Designing a small binder for RimM

The surface at issue here lies on the ribosome maturation factor RimM from Bacteroidota, where several strands run beside a short helix and its neighbouring loops. It mixes aromatic and aliphatic side chains with charged ones, and the binder set against it is a helical miniprotein of 64 residues. All the structures and binding outcomes below come from computer prediction, and none has been measured.

The target sequence: MASLRLENCVRIGYFQRTHGIEGTLVLDFSPEWGLSLASTTILILEINGLPVPWFIAEYGIRITSANTALVDLEWIEDDASAQKLCGLKVFLEKKEVIPAGKDQNYGTYEGFTIVDEQDEPVGLIIAENDYSGNFVFSVKTKKGTILVPYHPDLLIKADARQKKLTMQLPPGLVGI

The starting binder: MSLENATEEEAEEIVEDMVRRWKERFGLDDDEILEIFEAVRIPLSFFSPELQPVVRRYFKERLR

Each trial makes one or more substitutions in the binder and compares the result with the baseline, the best design so far. The first baseline is the starting binder, which has no reliable predicted position on RimM.

Would one expect E4L to weaken binding? No, predicted binding is comparable. Leucine replaces an acid in the binder's opening loop and only grazes the target's D78. The substitution is not kept.

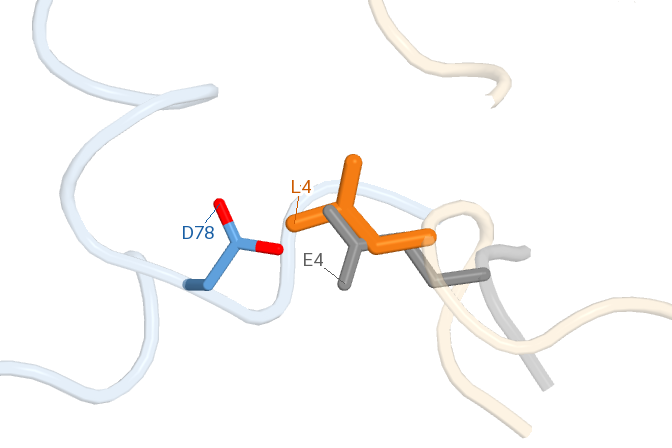
E4L is shown near the target's D78, with the old side chain gray, the new one orange and target residues blue, as in all the close-ups. Throughout, dashed lines are the polar contacts of just the one model drawn; the text counts only contacts that most of the models share.

How would a binder carrying R25Q fare? Likely on par with the baseline. This removes a positive charge from the binder's first helix, but neither version settles into a trustworthy placement, so there are no contacts to compare.

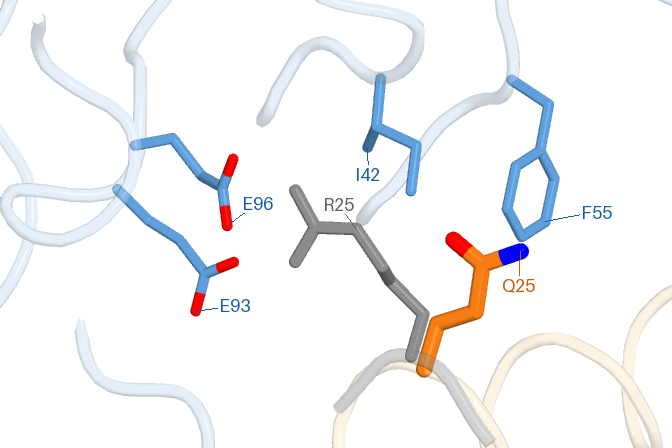
R25Q is shown with the target's I42, F55, E93 and E96.

What do L28R, I42D and F46L do to the bound state? They are predicted to destabilise it. The binder gains charges at two hydrophobic positions, one in a loop and one in the second helix, and loses an aromatic ring from a later loop. Losing nonpolar surface may be the cost, though the complex is too uncertain to tell.

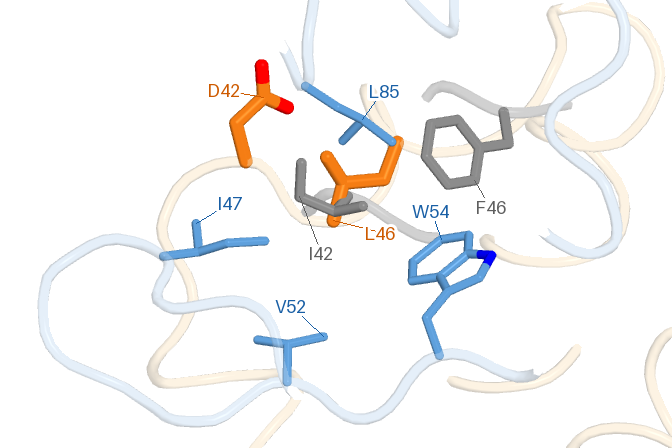
F46L and I42D are shown on superimposed designs, with the target's I47, V52, W54 and L85.

Do I14S, R25K and E32Q improve predicted affinity? No, it is computed to be poorer. The first helix gets a small polar residue in place of isoleucine and keeps its charge at 25, while the second helix loses an acid. With no dependable fit to inspect, the loss goes unexplained.

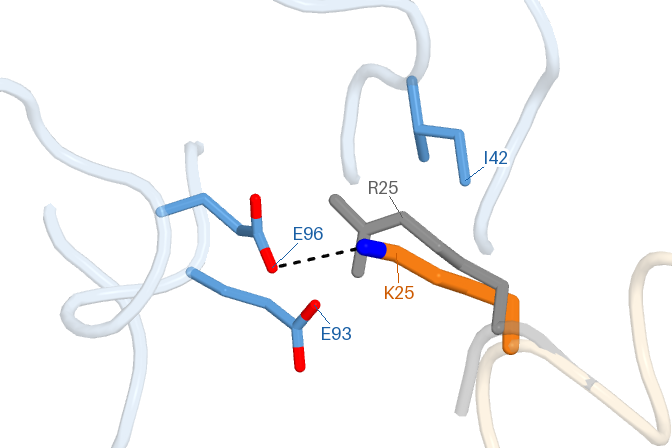
R25K is shown with the target's I42, E93 and E96.

True or false: the S2E, R21F variant is predicted to bind less tightly than the baseline. True. An acid enters the opening loop and an aromatic ring replaces arginine in the first helix. Both make the binder more negative, but its placement remains unresolved.

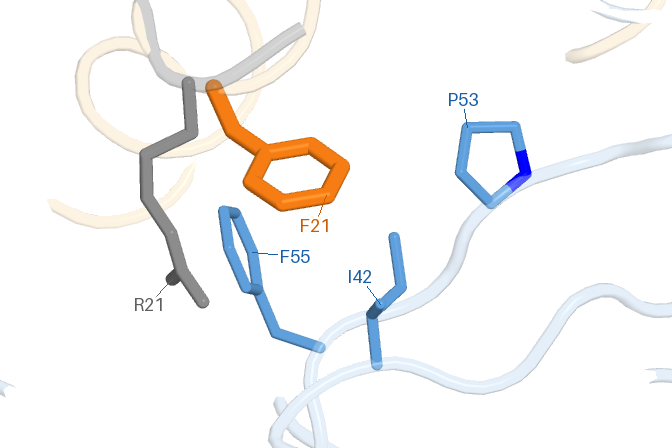
R21F is shown on superimposed designs, with the target's I42, P53 and F55.

Would you keep or drop I14V, W22F and V40I? It makes little difference to predicted binding, so the baseline stays. All three resize hydrophobic side chains in the binder's helices, and the variant still finds no definite seat on RimM.

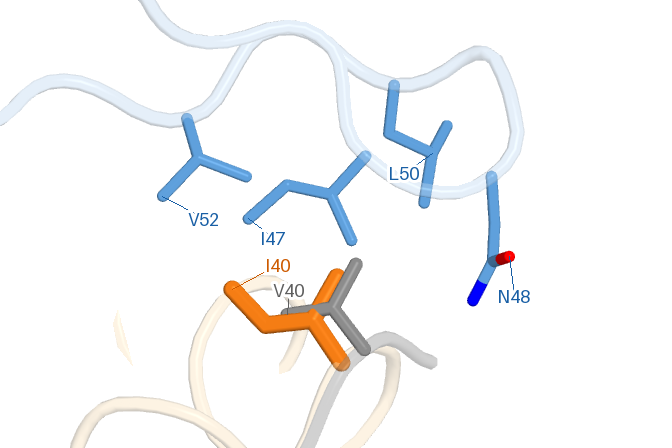
V40I is shown with the target's I47, N48, L50 and V52.

Is weaker binding predicted for E32I? No, comparable binding is expected. Trading an acid for a branched hydrophobe in the second helix leaves the complex as uncertain as before.

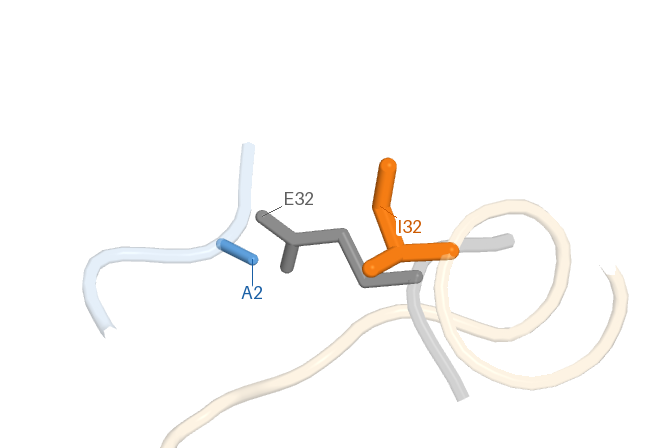
E32I is shown with the target's A2.

Were the binder to carry F26L and L28S, how would it compare? It would likely match the baseline. The new L26, in the first helix, rests on the target's P53, while S28 in the following loop makes no lasting contact. A contact can appear without any predicted gain, and the pair is set aside.

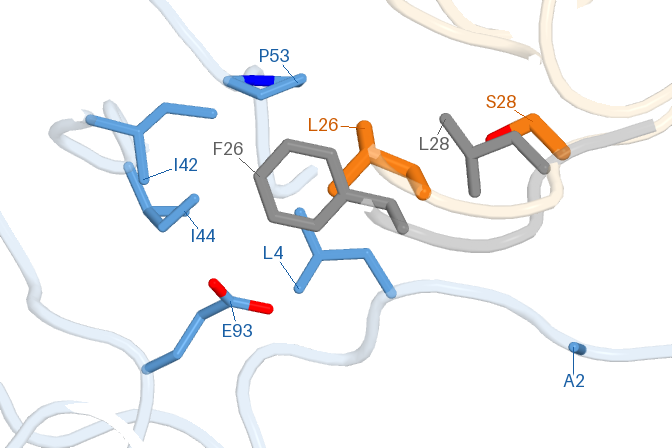
F26L and L28S are shown with the target's L4, I42, I44, P53 and E93.

How do M18L, R21Q and R25T affect the complex? It is modelled as less stable. All three lie in the first helix, which gives up two arginines. That charge may matter, although R25Q alone changed little and there are no reliable contacts to check.

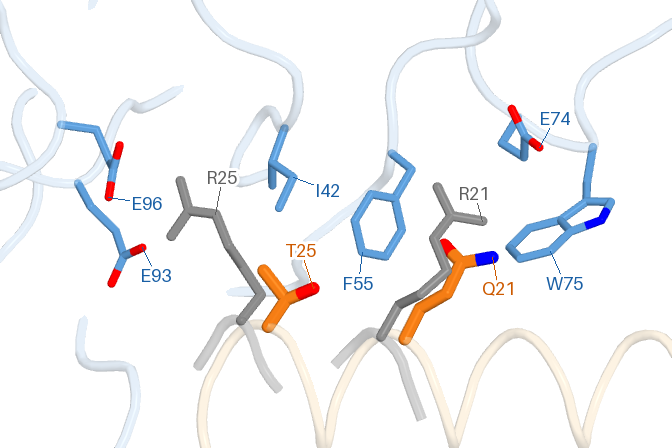
R25T and R21Q are shown with the target's I42, F55, E74, W75, E93 and E96.

Is computed affinity any higher with L3K and F26L? No, it comes out about equal. The opening loop gains a charge and the first helix loses a ring. This time L26 has no credible position on the target, so its earlier contact with P53 deserves caution.

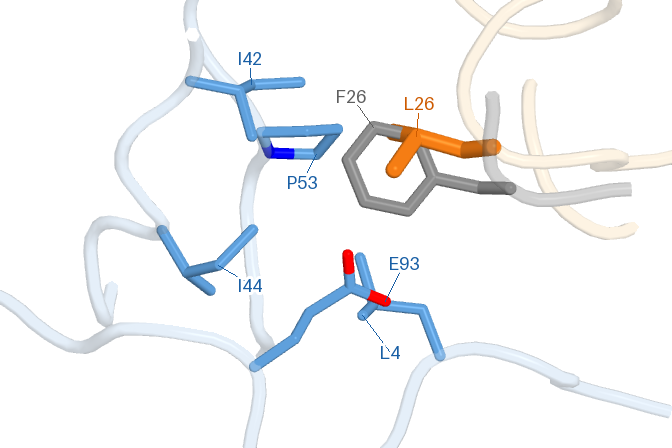
F26L is shown with the target's L4, I42, I44, P53 and E93.

Is it true that M1F, R21W and E32W loosen binding in the prediction? Yes, they do. Large aromatics at the binder's tip and in both helices bring no well-defined complex. Every variant that replaces R21 has now done worse, though always with other substitutions alongside.

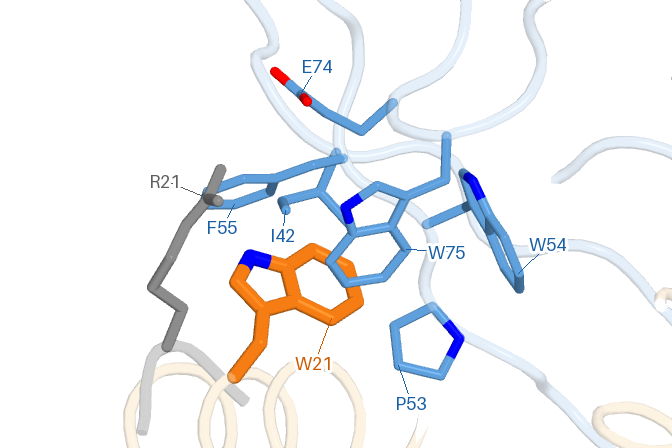
R21W is shown with the target's I42, P53, W54, F55, E74 and W75.

Are I36L and F46M worth keeping? Yes, predicted binding improves, and the binder now takes up a defined position. L36 in its second helix lies against the target's V52 and P53, and M46 in the loop beyond brushes the target's W54. Leucine branches farther from the backbone than isoleucine, and methionine is more flexible than phenylalanine, so either may fit this nonpolar strand more easily. This pair becomes the baseline.

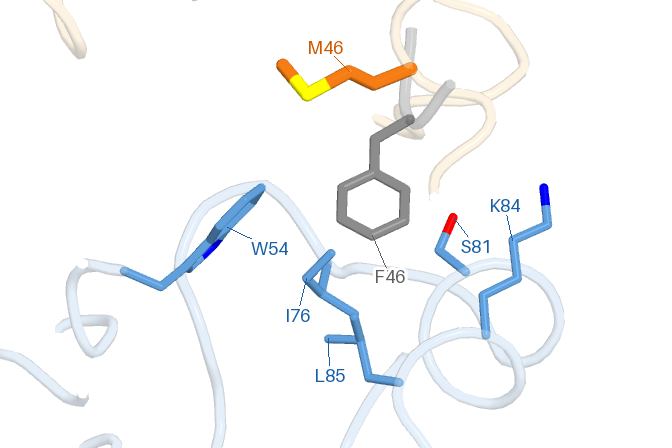
F46M is shown with the target's W54, I76, S81, K84 and L85.

Would one expect E4L, D17E and P43A to bind less well than this baseline? No, far better binding is expected. The binder's E4 sat close to the target's D78, acid against acid, whereas L4 packs against the target's A80 and K84. In the first helix, D17 was similarly near the target's E74, and the longer E17 escapes that pairing while still touching W75. In the second helix, P43 leaned on the target's I47, and A43 only skims I47 and N48.

The interface adjusts around them. The binder's N5 gains a hydrogen bond to D78. Its L44 leaves the target's W54 and L85 for I47 and forms a backbone hydrogen bond to K84, while its M18 loses contact with W54. Relief of charge repulsion is a plausible reason for the gain, but no single substitution can claim it, and E4L alone did little for the starting binder. All three are carried forward.

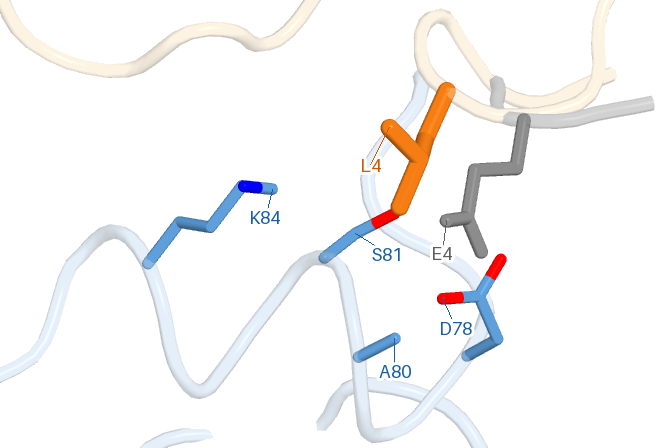
E4L is shown with the target's D78, A80, S81 and K84.

How would the binder fare with L3M and I14V? Likely far worse. Its L3 packed on the target's W54 and W75 and made a backbone-to-backbone hydrogen bond with W75, but M3 keeps only the packing on W75. V14 touches that tryptophan as I14 did. Elsewhere, the binder's L4 loses K84, its M46 loses I76, and its L44 moves from I47 to K84 and L85. The opening loop seems to have lost an anchor, though the smaller valine may contribute too.

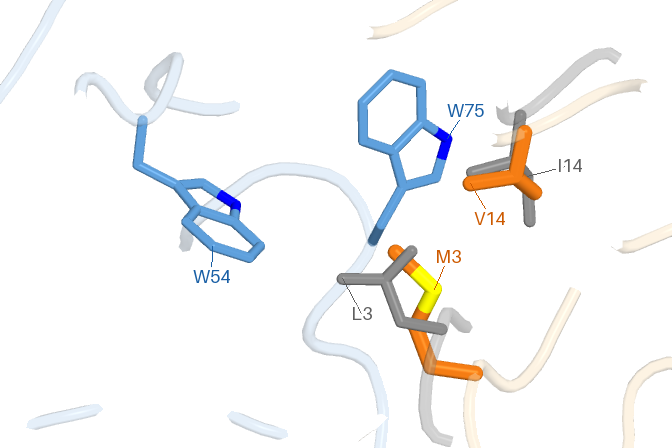
L3M and I14V are shown with the target's W54 and W75.

What is the effect of R25Y, F26Y and L36A on the bound state? It is predicted to be destabilised. Y25 keeps the arginine's contact with the target's I42 and adds F55. Y26 still packs on the target's I42, P53 and E93, swaps the target's L4 for its M1, and hydrogen bonds to E93. A36, however, no longer holds on to V52.

The whole binder shifts. Its I42 and A43 pick up contacts along the target's strands, but its L3 and N5 lose their hydrogen bonds to W75 and D78, and its E35 leaves L50. The local gains apparently fail to pay for those losses.

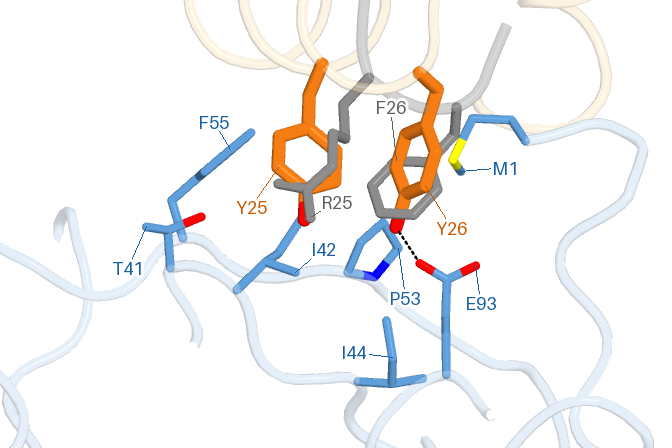
F26Y and R25Y are shown with the target's M1, I42, P53, F55 and E93.

Do E17V and L36F raise the modelled affinity? No, it falls. V17 still touches the target's W75, while the bulkier F36 leaves V52 for the target's L4 and P53. The binder shifts again, with the same wider gains and losses as in the previous trial. Since both variants replace L36, its size and shape may help hold the binder in register, though neither tests this alone.

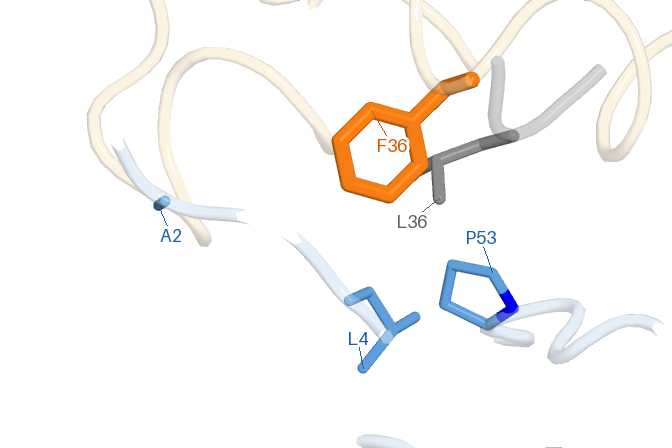
L36F is shown on superimposed designs, with the target's A2, L4 and P53.

True or false: L4Q with M18H is expected to make a weaker binder. True, and the predicted drop is large. The binder's L4 packed on the target's A80 and K84, and its M18 on W75. With more polar side chains at both positions, no reliable complex emerges, which suggests that one or both contacts need a nonpolar residue.

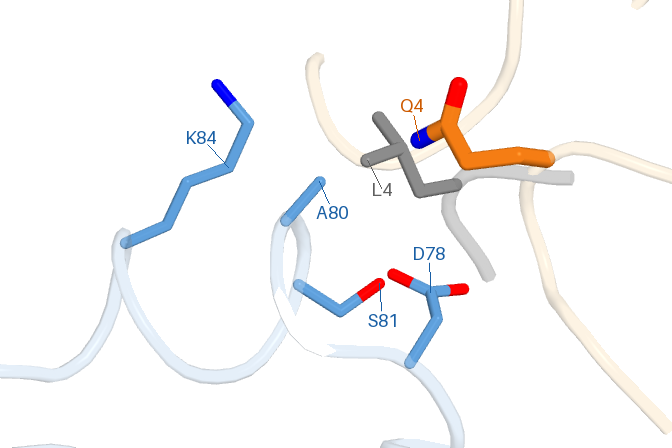
L4Q is shown on superimposed designs, with the target's D78, A80, S81 and K84.

Would you keep S2G, L36K and A39K? Drop them, as predicted binding suffers badly and the binder loses its defined position. Glycine removes the hydroxyl of S2, a residue that hydrogen bonded to the target's D78 and S81. Lysines replace L36, which lay on V52, and A39, which lightly touched I47, N48 and L50. Long charged side chains probably suit this mostly nonpolar patch poorly, but the three effects cannot be separated.

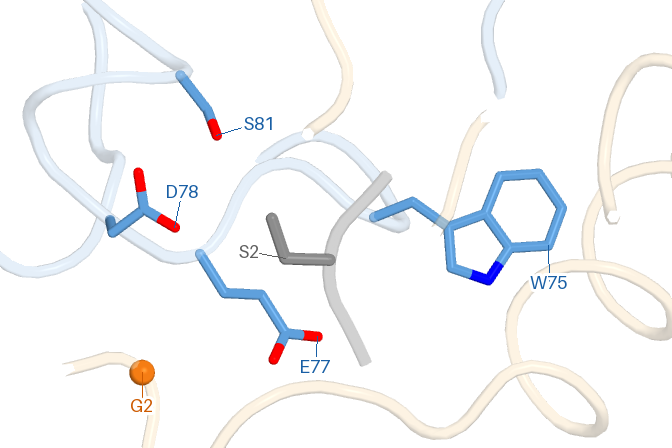
S2G is shown on superimposed designs, with the target's W75, E77, D78 and S81.

Is N5K expected to give weaker binding than the baseline? No, better binding is predicted. The asparagine in the opening loop hydrogen bonded to the target's D78, and the lysine packs against that residue instead. A positive charge beside this acidic loop is a likely explanation, although no salt bridge is seen. The substitution is kept.

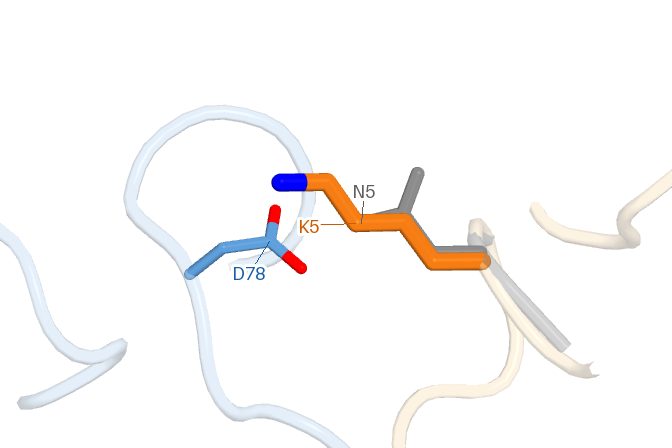
N5K is shown with the target's D78.

That variant is the best overall, carrying E4L, N5K, D17E, I36L, P43A and F46M. It is predicted to bind far better than the starting binder, with a confidently modelled interface.

The final binder: MSLLKATEEEAEEIVEEMVRRWKERFGLDDDEILELFEAVRIALSMFSPELQPVVRRYFKERLR

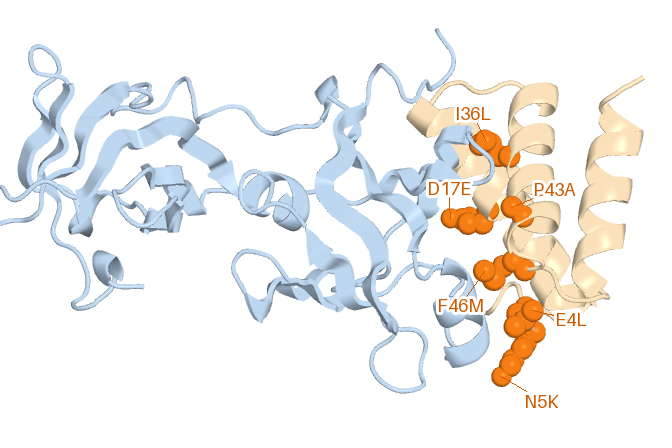
The final complex is shown with the target pale blue, the binder pale orange and the side chains that differ from the start as orange spheres.

For this face of RimM, the predictions favor nonpolar cover for the two tryptophans. The binder's M1, L3, I14, E17 and M18 gather around the target's W75, while its L3 and V40 meet W54. Leucine at 3 also pairs its backbone with W75. Near the target's D78, the preferred opening loop has a hydrogen-bonding serine at 2, a leucine at 4 reaching A80 and K84, and a lysine at 5, the only gain traced to a single substitution.

Further along, the favored design sets its aromatic W22 and F26 on the target's P53 and a medium-sized aliphatic residue, L36, on V52. Its flexible M46 lies against the target's I76, S81, K84 and L85, and the backbone of its L44 and S45 hydrogen bonds to K84. Its arginines answer the target's acids, with R21 forming a salt bridge to E74 and R25 to E93 and E96.

The predictions argue against acids crowding the target's D78 or E74, polar residues at binder positions 4 and 18, and a much smaller, bulkier or charged residue at 36. They also disfavor changes that cost the opening loop its backbone bond to W75. These cautions come from substitutions made in groups, so they are firmer as a pattern than for any one position.